The target was a DinB family protein from a Cytophagales bacterium. The site lay across a stretch of helical surface and the loops around it, offering a binder both greasy patches and charged side chains.

Target sequence: MEELVNEIQNHTEELIEELNSIEDFIYFAKPSPEQWSIAEIVAHLYISDSLMNKVLTGNVEIANRDPNEKTHILKATFLNFDASYKALEILVPKPGVTKTNEEMIAKLSAIRAEFLKIIWAKDSDLLCLDFTHPNLGQMTRRELGYLMLYHSIRHYDQIKVTKAAVC

The starting design, a 76-residue minibinder: QSIKEELKEVIEELKKKAGNSNEYLILLALADFADDDDDLEEVFEQLEDAVENDSRMSDADREFARSARRRFRRRR

In silico complex, binder last:
Amino acid sequence: MEELVNEIQNHTEELIEELNSIEDFIYFAKPSPEQWSIAEIVAHLYISDSLMNKVLTGNVEIANRDPNEKTHILKATFLNFDASYKALEILVPKPGVTKTNEEMIAKLSAIRAEFLKIIWAKDSDLLCLDFTHPNLGQMTRRELGYLMLYHSIRHYDQIKVTKAAVC
Amino acid sequence: QSIKEELKEVIEELKKKAGNSNEYLILLALADFADDDDDLEEVFEQLEDAVENDSRMSDADREFARSARRRFRRRR
């Protein structure tokens, strides 16, 4: 659990450092009509994190399995298969995201600080019932923590690619 | 009570009737992100669509969602 919290903290610091380096016109620029701007990627991450916080504090039960069972699959899935990515892809803001980079950095920092408080304070081995991954099913708090982390790492890489494409 | 908080309460009430469902959880996350009346209108519309297409919902549940949207529009 301490390892997961440290990984989320370290990744989020890197993500925020990257975002702080991005000028407004780059932040809002779309590489093409079919591709998200950095602003849209960041909004997607915030909405996804908001959903995960609600799941972590929602209905739970004792997992009838190893509470780490799906963590290895989650890591492999984000590297090799779009299914895990598509489970959260539907969390798209309406067209024309207008919130500033500075505002979104503050929102993302706050929602992730809350995420870490929940993960630290609550039993990480309990199965969260409110969210069902289309391929992996329901996950423990611990497994949802790794889902959030790997999803964020994938989008961090996407932000870097998008920045390069619009410069 | 703000319009956003009322919307979230309406979604939570309907979510209880739907059981374990990603759709209403998604709507809660979108409501949290909403900043203005256009954002909120969009979430109300998606909520009505979700309830309309949900076989677990009664005609009373559909009216509950529609009534909430009408109250929002009167406040805009």
């Amino acid at each position: 659990m301490e390892e997961l919290v440290n990984e989320i903290q370290n990744h989020t610091e890197e993500l925020i450092e990257e975002l702080n380096s991005i000028e407004d016109f780059i932040y809002f620029a779309k590489p093409s009509p079919e591709q998200w701007s950095i602003a849209e990627i960041v909004a997607h991450l915030y909405i996804s994190d908001s959903l995960m916080n609600k799941v972590l504090t929602g209905n739970v039960e004792i997992a009838n399995r190893d509470p780490n069972e799906k963590t290895h699959i989650l890591k492999a899935t984000f590297l090799n298969f779009d299914a895990s990515y598509k489970a959260l892809e539907i969390l798209v803001p309406k067209p024309g995201v207008t919130k500033t980079n500075e505002e979104m950095i503050a929102k993302l920092s706050a929602i992730r600080a809350e995420f870490l408080k929940i993960i630290w304070a609550k039993d990480s081995d309990l199965l969260c019932l409110d969210f069902t991954h289309p391929n992996l099913g329901q996950m423990t708090r611990r497994e949802l923590g790794y889902l959030m982390l790997y999803h964020s790492i994938r989008h961090y890489d996407q932000i870097k690619v998008t920045k390069a494409a619009v410069c | 009570q703000s319009i956003k908080e009322e919307l979230k309460e309406v979604i939570e009430e309907l979510k209880k009737k739907a059981g374990n469902s990603n759709e209403y959880l998604i709507l809660l996350a979108l409501a949290d992100f909403a900043d203005d009346d256009d954002d909120l209108e969009e979430v109300f519309e998606q909520l009505e669509d979700a309830v309309e297409n949900d076989s677990r919902m009664s005609d009373a549940d559909r009216e509950f969602a529609r009534s909430a949207r009408r109250r929002f529009r009167r406040r805009r």

The target's helices supplied A43, Y46, I47, S50, L51, K54 and M104, while its loops added P93, K94, P95, K99, D130 and F131. The starting binder met this surface mainly with its second helix. Every structure and outcome described here was computed, not measured. Each mutant was built on the best design up to that point, called the template, and compared with it.

Once D38V was made, the binder was predicted to grip the target about as tightly as the starting design. The aspartate, in the binder's third helix, had no lasting contact, whereas valine rested against target P95. That small nonpolar contact brought no clear benefit, and the replacement was not kept.

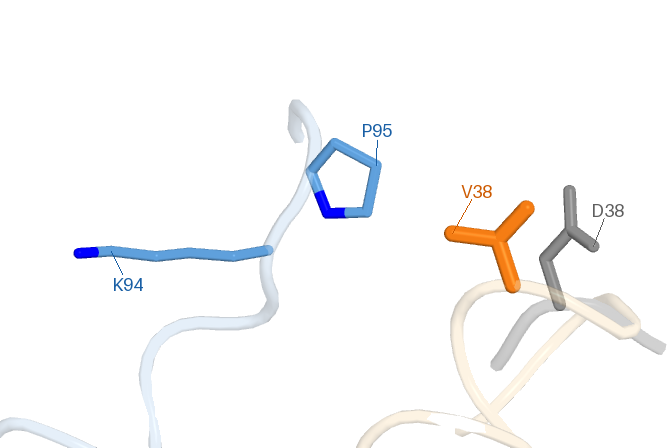
D38V beside target K94 and P95, with the old side chain in gray, the new one in orange and target residues in blue. Each close-up shows one of several predicted models, with close polar atoms joined by dashes; only those that persist from model to model count as bonds in the text.

For F33Y, the computed verdict was a gain. In the second helix, phenylalanine already lay among target A43, Y46, I47, K99 and M104, with a backbone hydrogen bond to K99. Tyrosine kept all of this and also reached P93, so the slightly longer side chain probably filled the pocket more completely. Nearby, binder A29 gained contact with target I47 and S50, and binder L25 traded target K54 and V55 for D130. This mutant became the template.

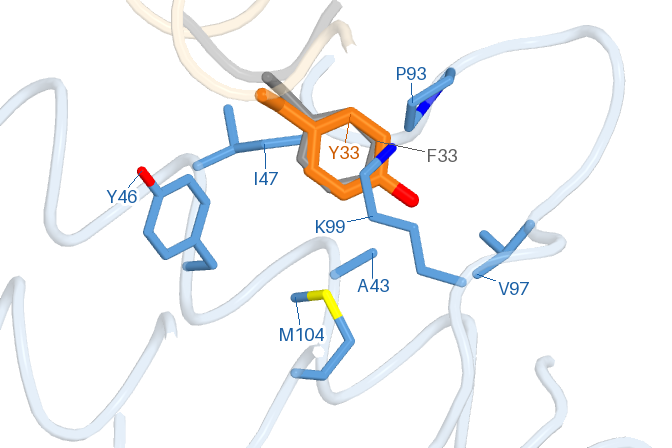
F33Y among target A43, Y46, I47, P93, K99 and M104.

D32E was predicted to preserve affinity. The aspartate on the second helix had made a hydrogen bond to target S50 and a salt bridge to K54, while the longer glutamate only grazed Y46 and S50. Binder E12 picked up a salt bridge to K54, which may have offset the loss. The template kept D32.

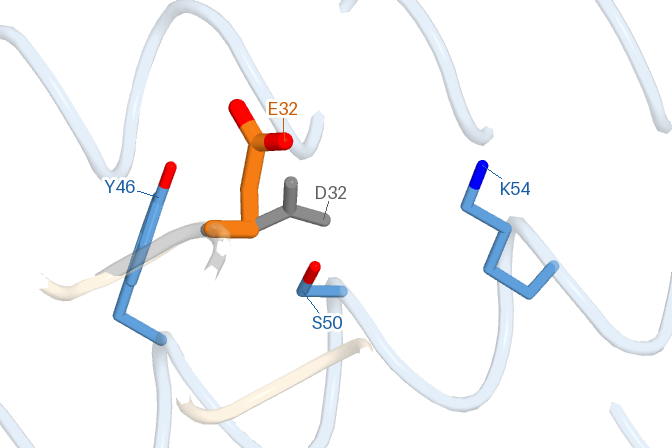
D32E near target Y46, S50 and K54.

With Y33M, the modelled grip was far looser than the template's. Tyrosine had filled the pocket between the target's helices and its P93 loop, but the methionine mutant could not be placed reliably on the target, leaving no new contacts to interpret. Methionine is hydrophobic too, so greasiness alone was apparently not enough here.

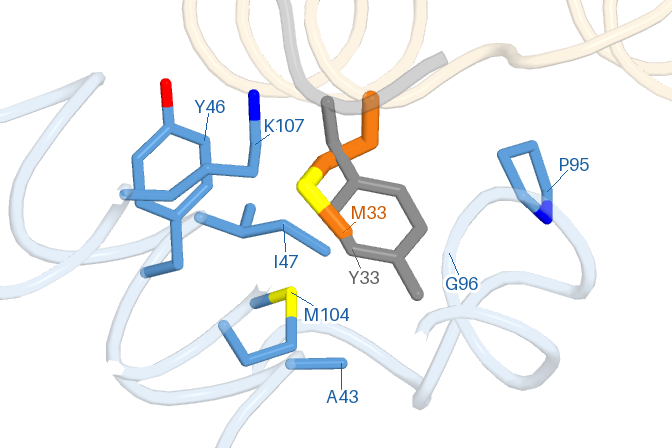
Y33M with target A43, Y46, I47 and M104.

The prediction for N20G came out neutral. This asparagine, in the loop before the binder's second helix, only brushed target D130, and glycine made no persistent contact. There seemed to be little to lose, and the template stayed as it was.

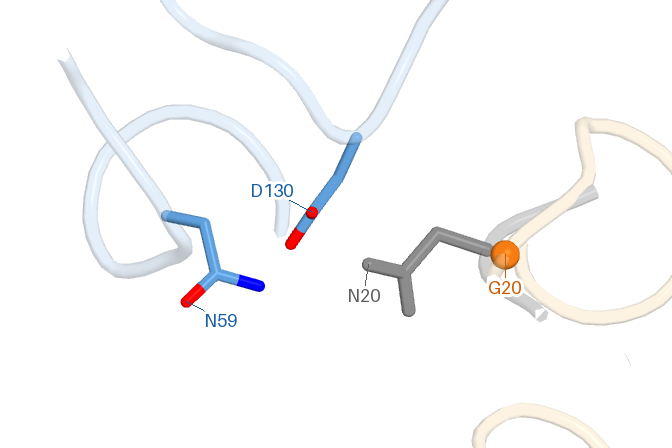
N20G near target N59 and D130.

N20M+A29D was predicted to lower affinity. Methionine exchanged the faint contact with target D130 for one with L129. On the second helix, A29 had fitted against target I47, S50 and L51, and aspartate instead formed hydrogen bonds to S50 and the L51 backbone, plus a salt bridge to K54.

Those bonds came at a price: binder D32 lost its own bonds to S50 and K54, and binder L28 lost touch with K54. The new aspartate may simply have taken its neighbor's partners while bringing a charge up against a greasy patch, although the two replacements were not tested separately.

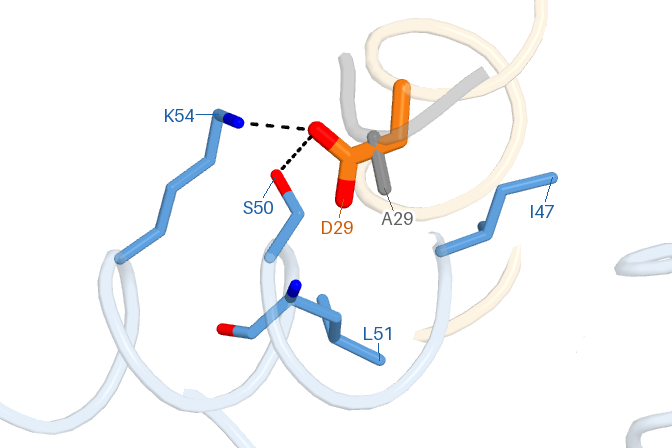
A29D among target I47, S50, L51 and K54.

After E42V, the binder was expected to hold on about as well as the template. The glutamate in the third helix had leaned against target K94 and P95, and the shorter valine no longer reliably reached either. That contact with the loop appeared to be dispensable, but removing it earned nothing, and E42 stayed.

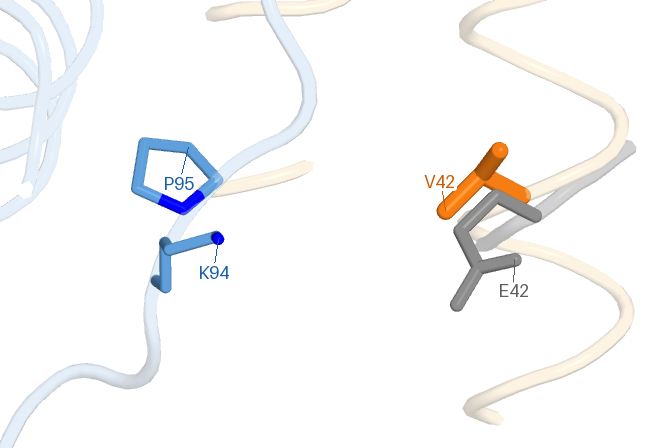
E42V beside target K94 and P95.

The calculation judged L28V a loss. Both side chains touched target K54 from the second helix, but with valine the salt bridge from binder D32 to K54 disappeared, as did the contact between binder A29 and target S50. Leucine may have held the lysine's long hydrocarbon stem in position for that bridge. Valine is also less comfortable in a helix.

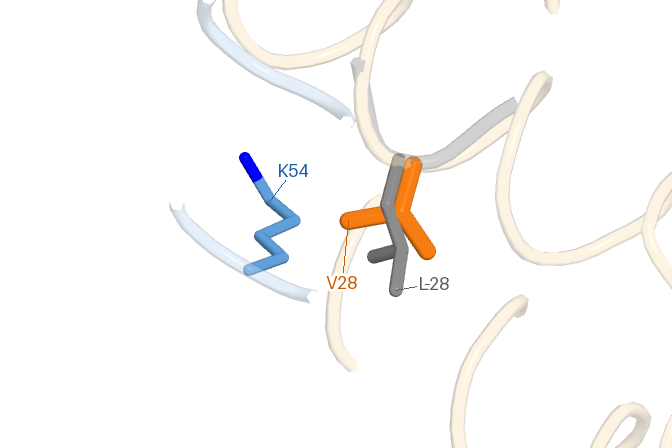
L28V against target K54.

L25F came out as affinity-lowering in the model. The template's leucine, also on the second helix, touched target D130, and phenylalanine kept that contact while adding L51 and K54. The contacts did not explain the loss, and showed that touching more of the target need not improve a design.

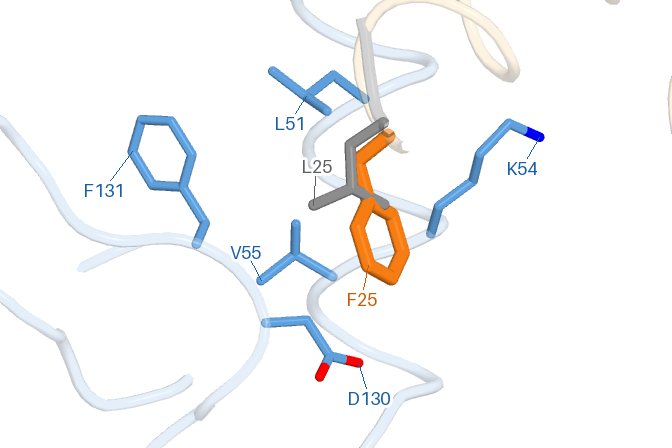
L25F with target L51, K54 and D130.

Once Y33D was in place, the predicted grip loosened. Where tyrosine had filled the pocket, aspartate only skimmed target Y46 and I47. Binder A29 also lost its contacts with target I47 and S50, and binder D32 lost its hydrogen bond to S50. A short, charged side chain was probably a poor match for this largely nonpolar hollow.

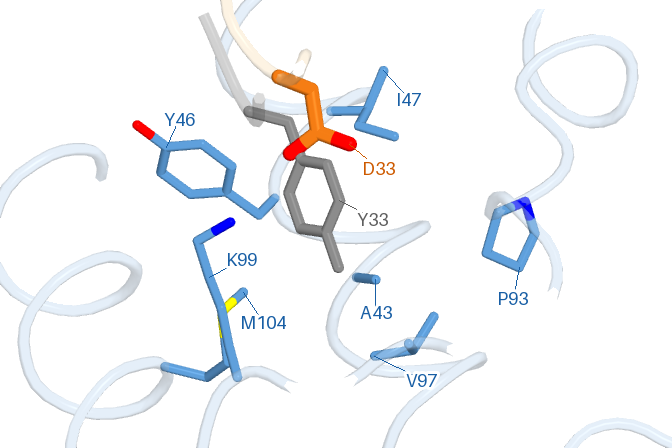
Y33D among target A43, Y46, I47, P93, K99 and M104.

For Y33I, the computed result was a draw. Isoleucine held on to target Y46 and I47 but gave up A43, P93, K99 and M104. The hydrogen bond to target S50 now came from the backbone of binder A29 instead of from D32.

An aromatic ring was therefore not essential. Perhaps a compact, branched hydrophobe sat on Y46 and I47 in a way that flexible methionine could not, though the contacts left it unclear why so much could be shed without cost. Y33 remained in the template.

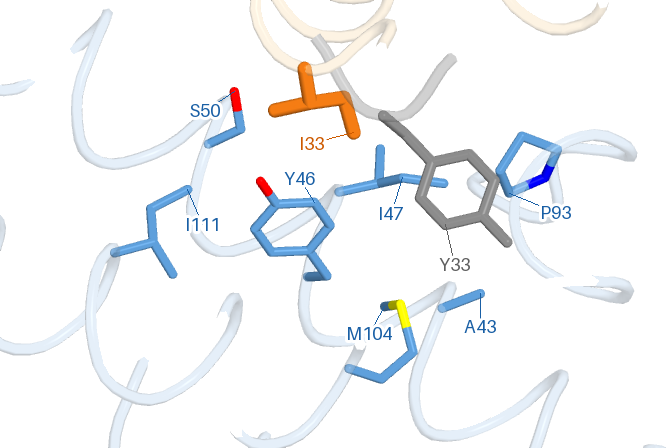
Y33I with target A43, Y46, I47, S50, P93 and M104.

I26L was classed as affinity-preserving by the prediction. Isoleucine and leucine both lay against target L51 and L91 from the second helix. The patch seemed to accept either shape of the same hydrophobic bulk, and I26 was retained.

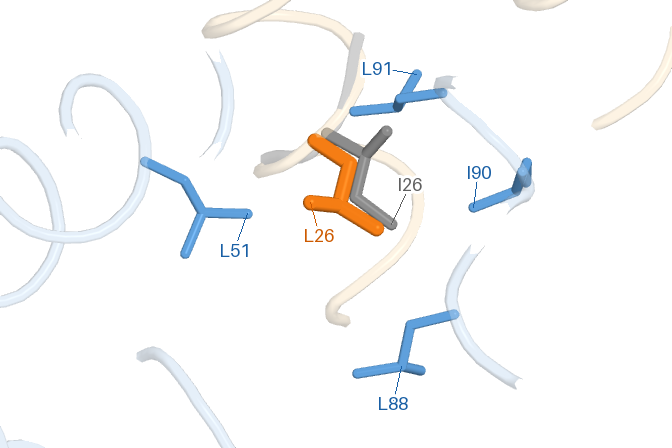
I26L against target L51 and L91.

With N22F, the binder was predicted to grip far more tightly than the template. Near the start of the second helix, asparagine had touched target F131 and formed a hydrogen bond to the T132 backbone. Phenylalanine gave up that bond and lay against both F131 and L51. Covering these two hydrophobic side chains with a ring was probably worth much more than a hydrogen bond that water could also supply. Binder A29 lost touch with target I47, but the mutant still became the new template.

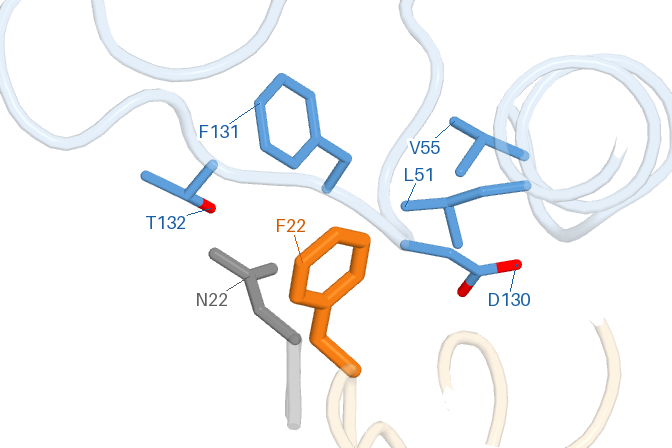
N22F with target L51, F131 and T132.

The computed verdict on L28S+A29V was a loss. Serine scarcely reached target K54, which leucine had lain against, while valine added I47 and K54 to alanine's contacts with S50 and L51. Elsewhere, binder D32 lost its hydrogen bond to target S50, though binder D35 and E42 gained polar links to target T98 and K94.

Shortening L28 had already hurt once, making serine a plausible cause. Valine could also have crowded a close fit, and this pair could not distinguish the two explanations.

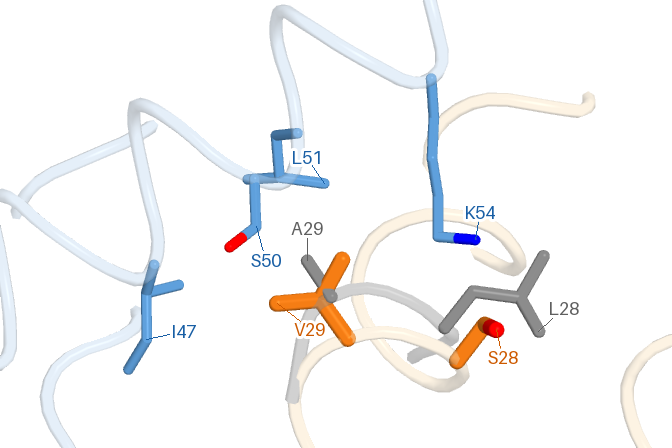
L28S and A29V with target I47, S50, L51 and K54.

Y33Q+D38V was predicted to lower affinity sharply. In the template, Y33 filled its pocket and D38 now touched target P95, but the mutant had no trustworthy bound arrangement. Since D38V alone had been neutral on the starting design, suspicion fell mainly on the glutamine, which is both polar and flexible.

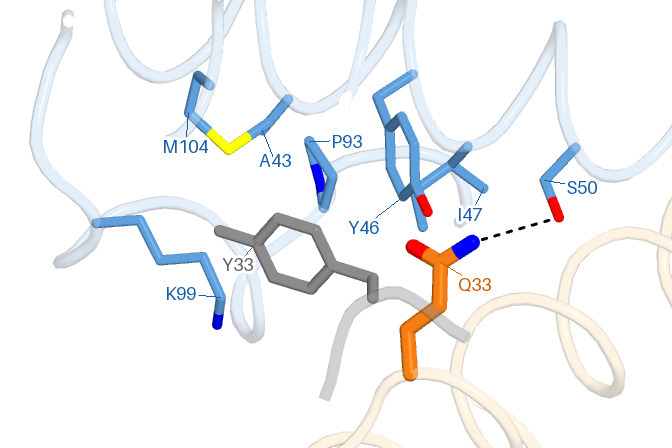
Y33Q among target A43, Y46, I47, P93, K99 and M104.

Once S21R+D39E was made, the modelled grip tightened. At the start of the second helix, serine had made no lasting contact, whereas arginine reached target D130 and formed a salt bridge. In the third helix, glutamate kept the salt bridge that aspartate had made to target K99. The new charge pair was the more obvious explanation, but neither replacement was tried alone, and both were carried forward.

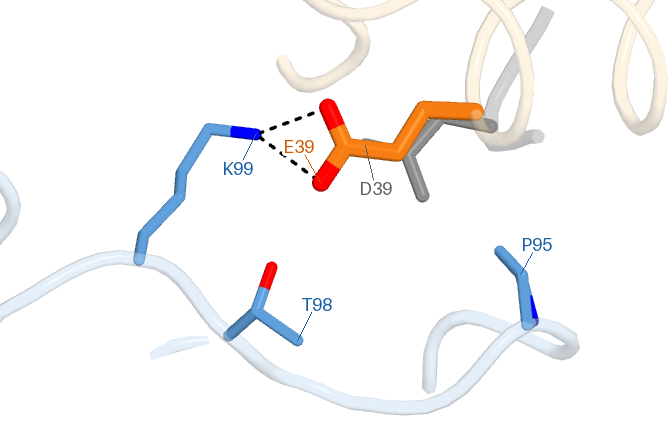
D39E near target P95, T98 and K99.

That mutant, S21R+N22F+F33Y+D39E relative to the start, was the best overall. It was predicted to bind far better than the starting design, with a confidently modelled interface.

Final sequence: QSIKEELKEVIEELKKKAGNRFEYLILLALADYADDDDELEEVFEQLEDAVENDSRMSDADREFARSARRRFRRRR

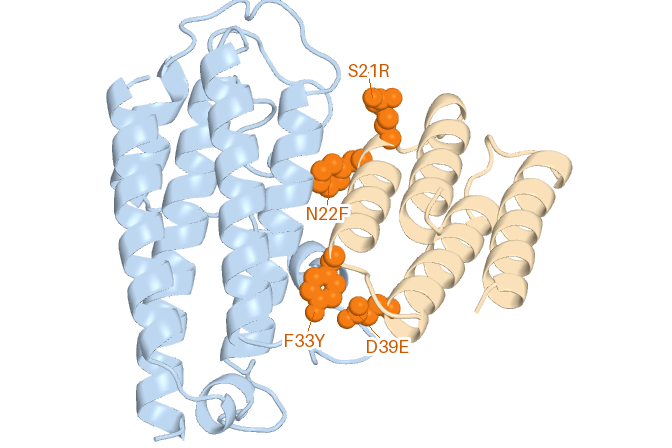
The final complex, with the target in pale blue, the binder in pale orange and the side chains that differ from the start as orange spheres.

Taken together, the predictions favored a helix with a hydrophobic anchor near each end. At binder position 22, that meant phenylalanine against target L51 and F131. At position 33, it meant tyrosine in the pocket around target Y46, I47 and P93, with isoleucine a comparable substitute. Between the anchors, they favored leucine at 25, isoleucine or leucine at 26, and leucine at 28 alongside target K54. Alanine at 29 was the safer choice, though it was only ever replaced as part of a pair.

Around this core, the favored design matched the target's charges, with R21 facing target D130, D32 facing S50 and K54, and D35 and E39 facing K99. The replacements tried alone at binder positions 20, 38 and 42 made little difference. The predictions argued against methionine, aspartate and probably glutamine at 33, a shorter side chain at 28, and phenylalanine at 25.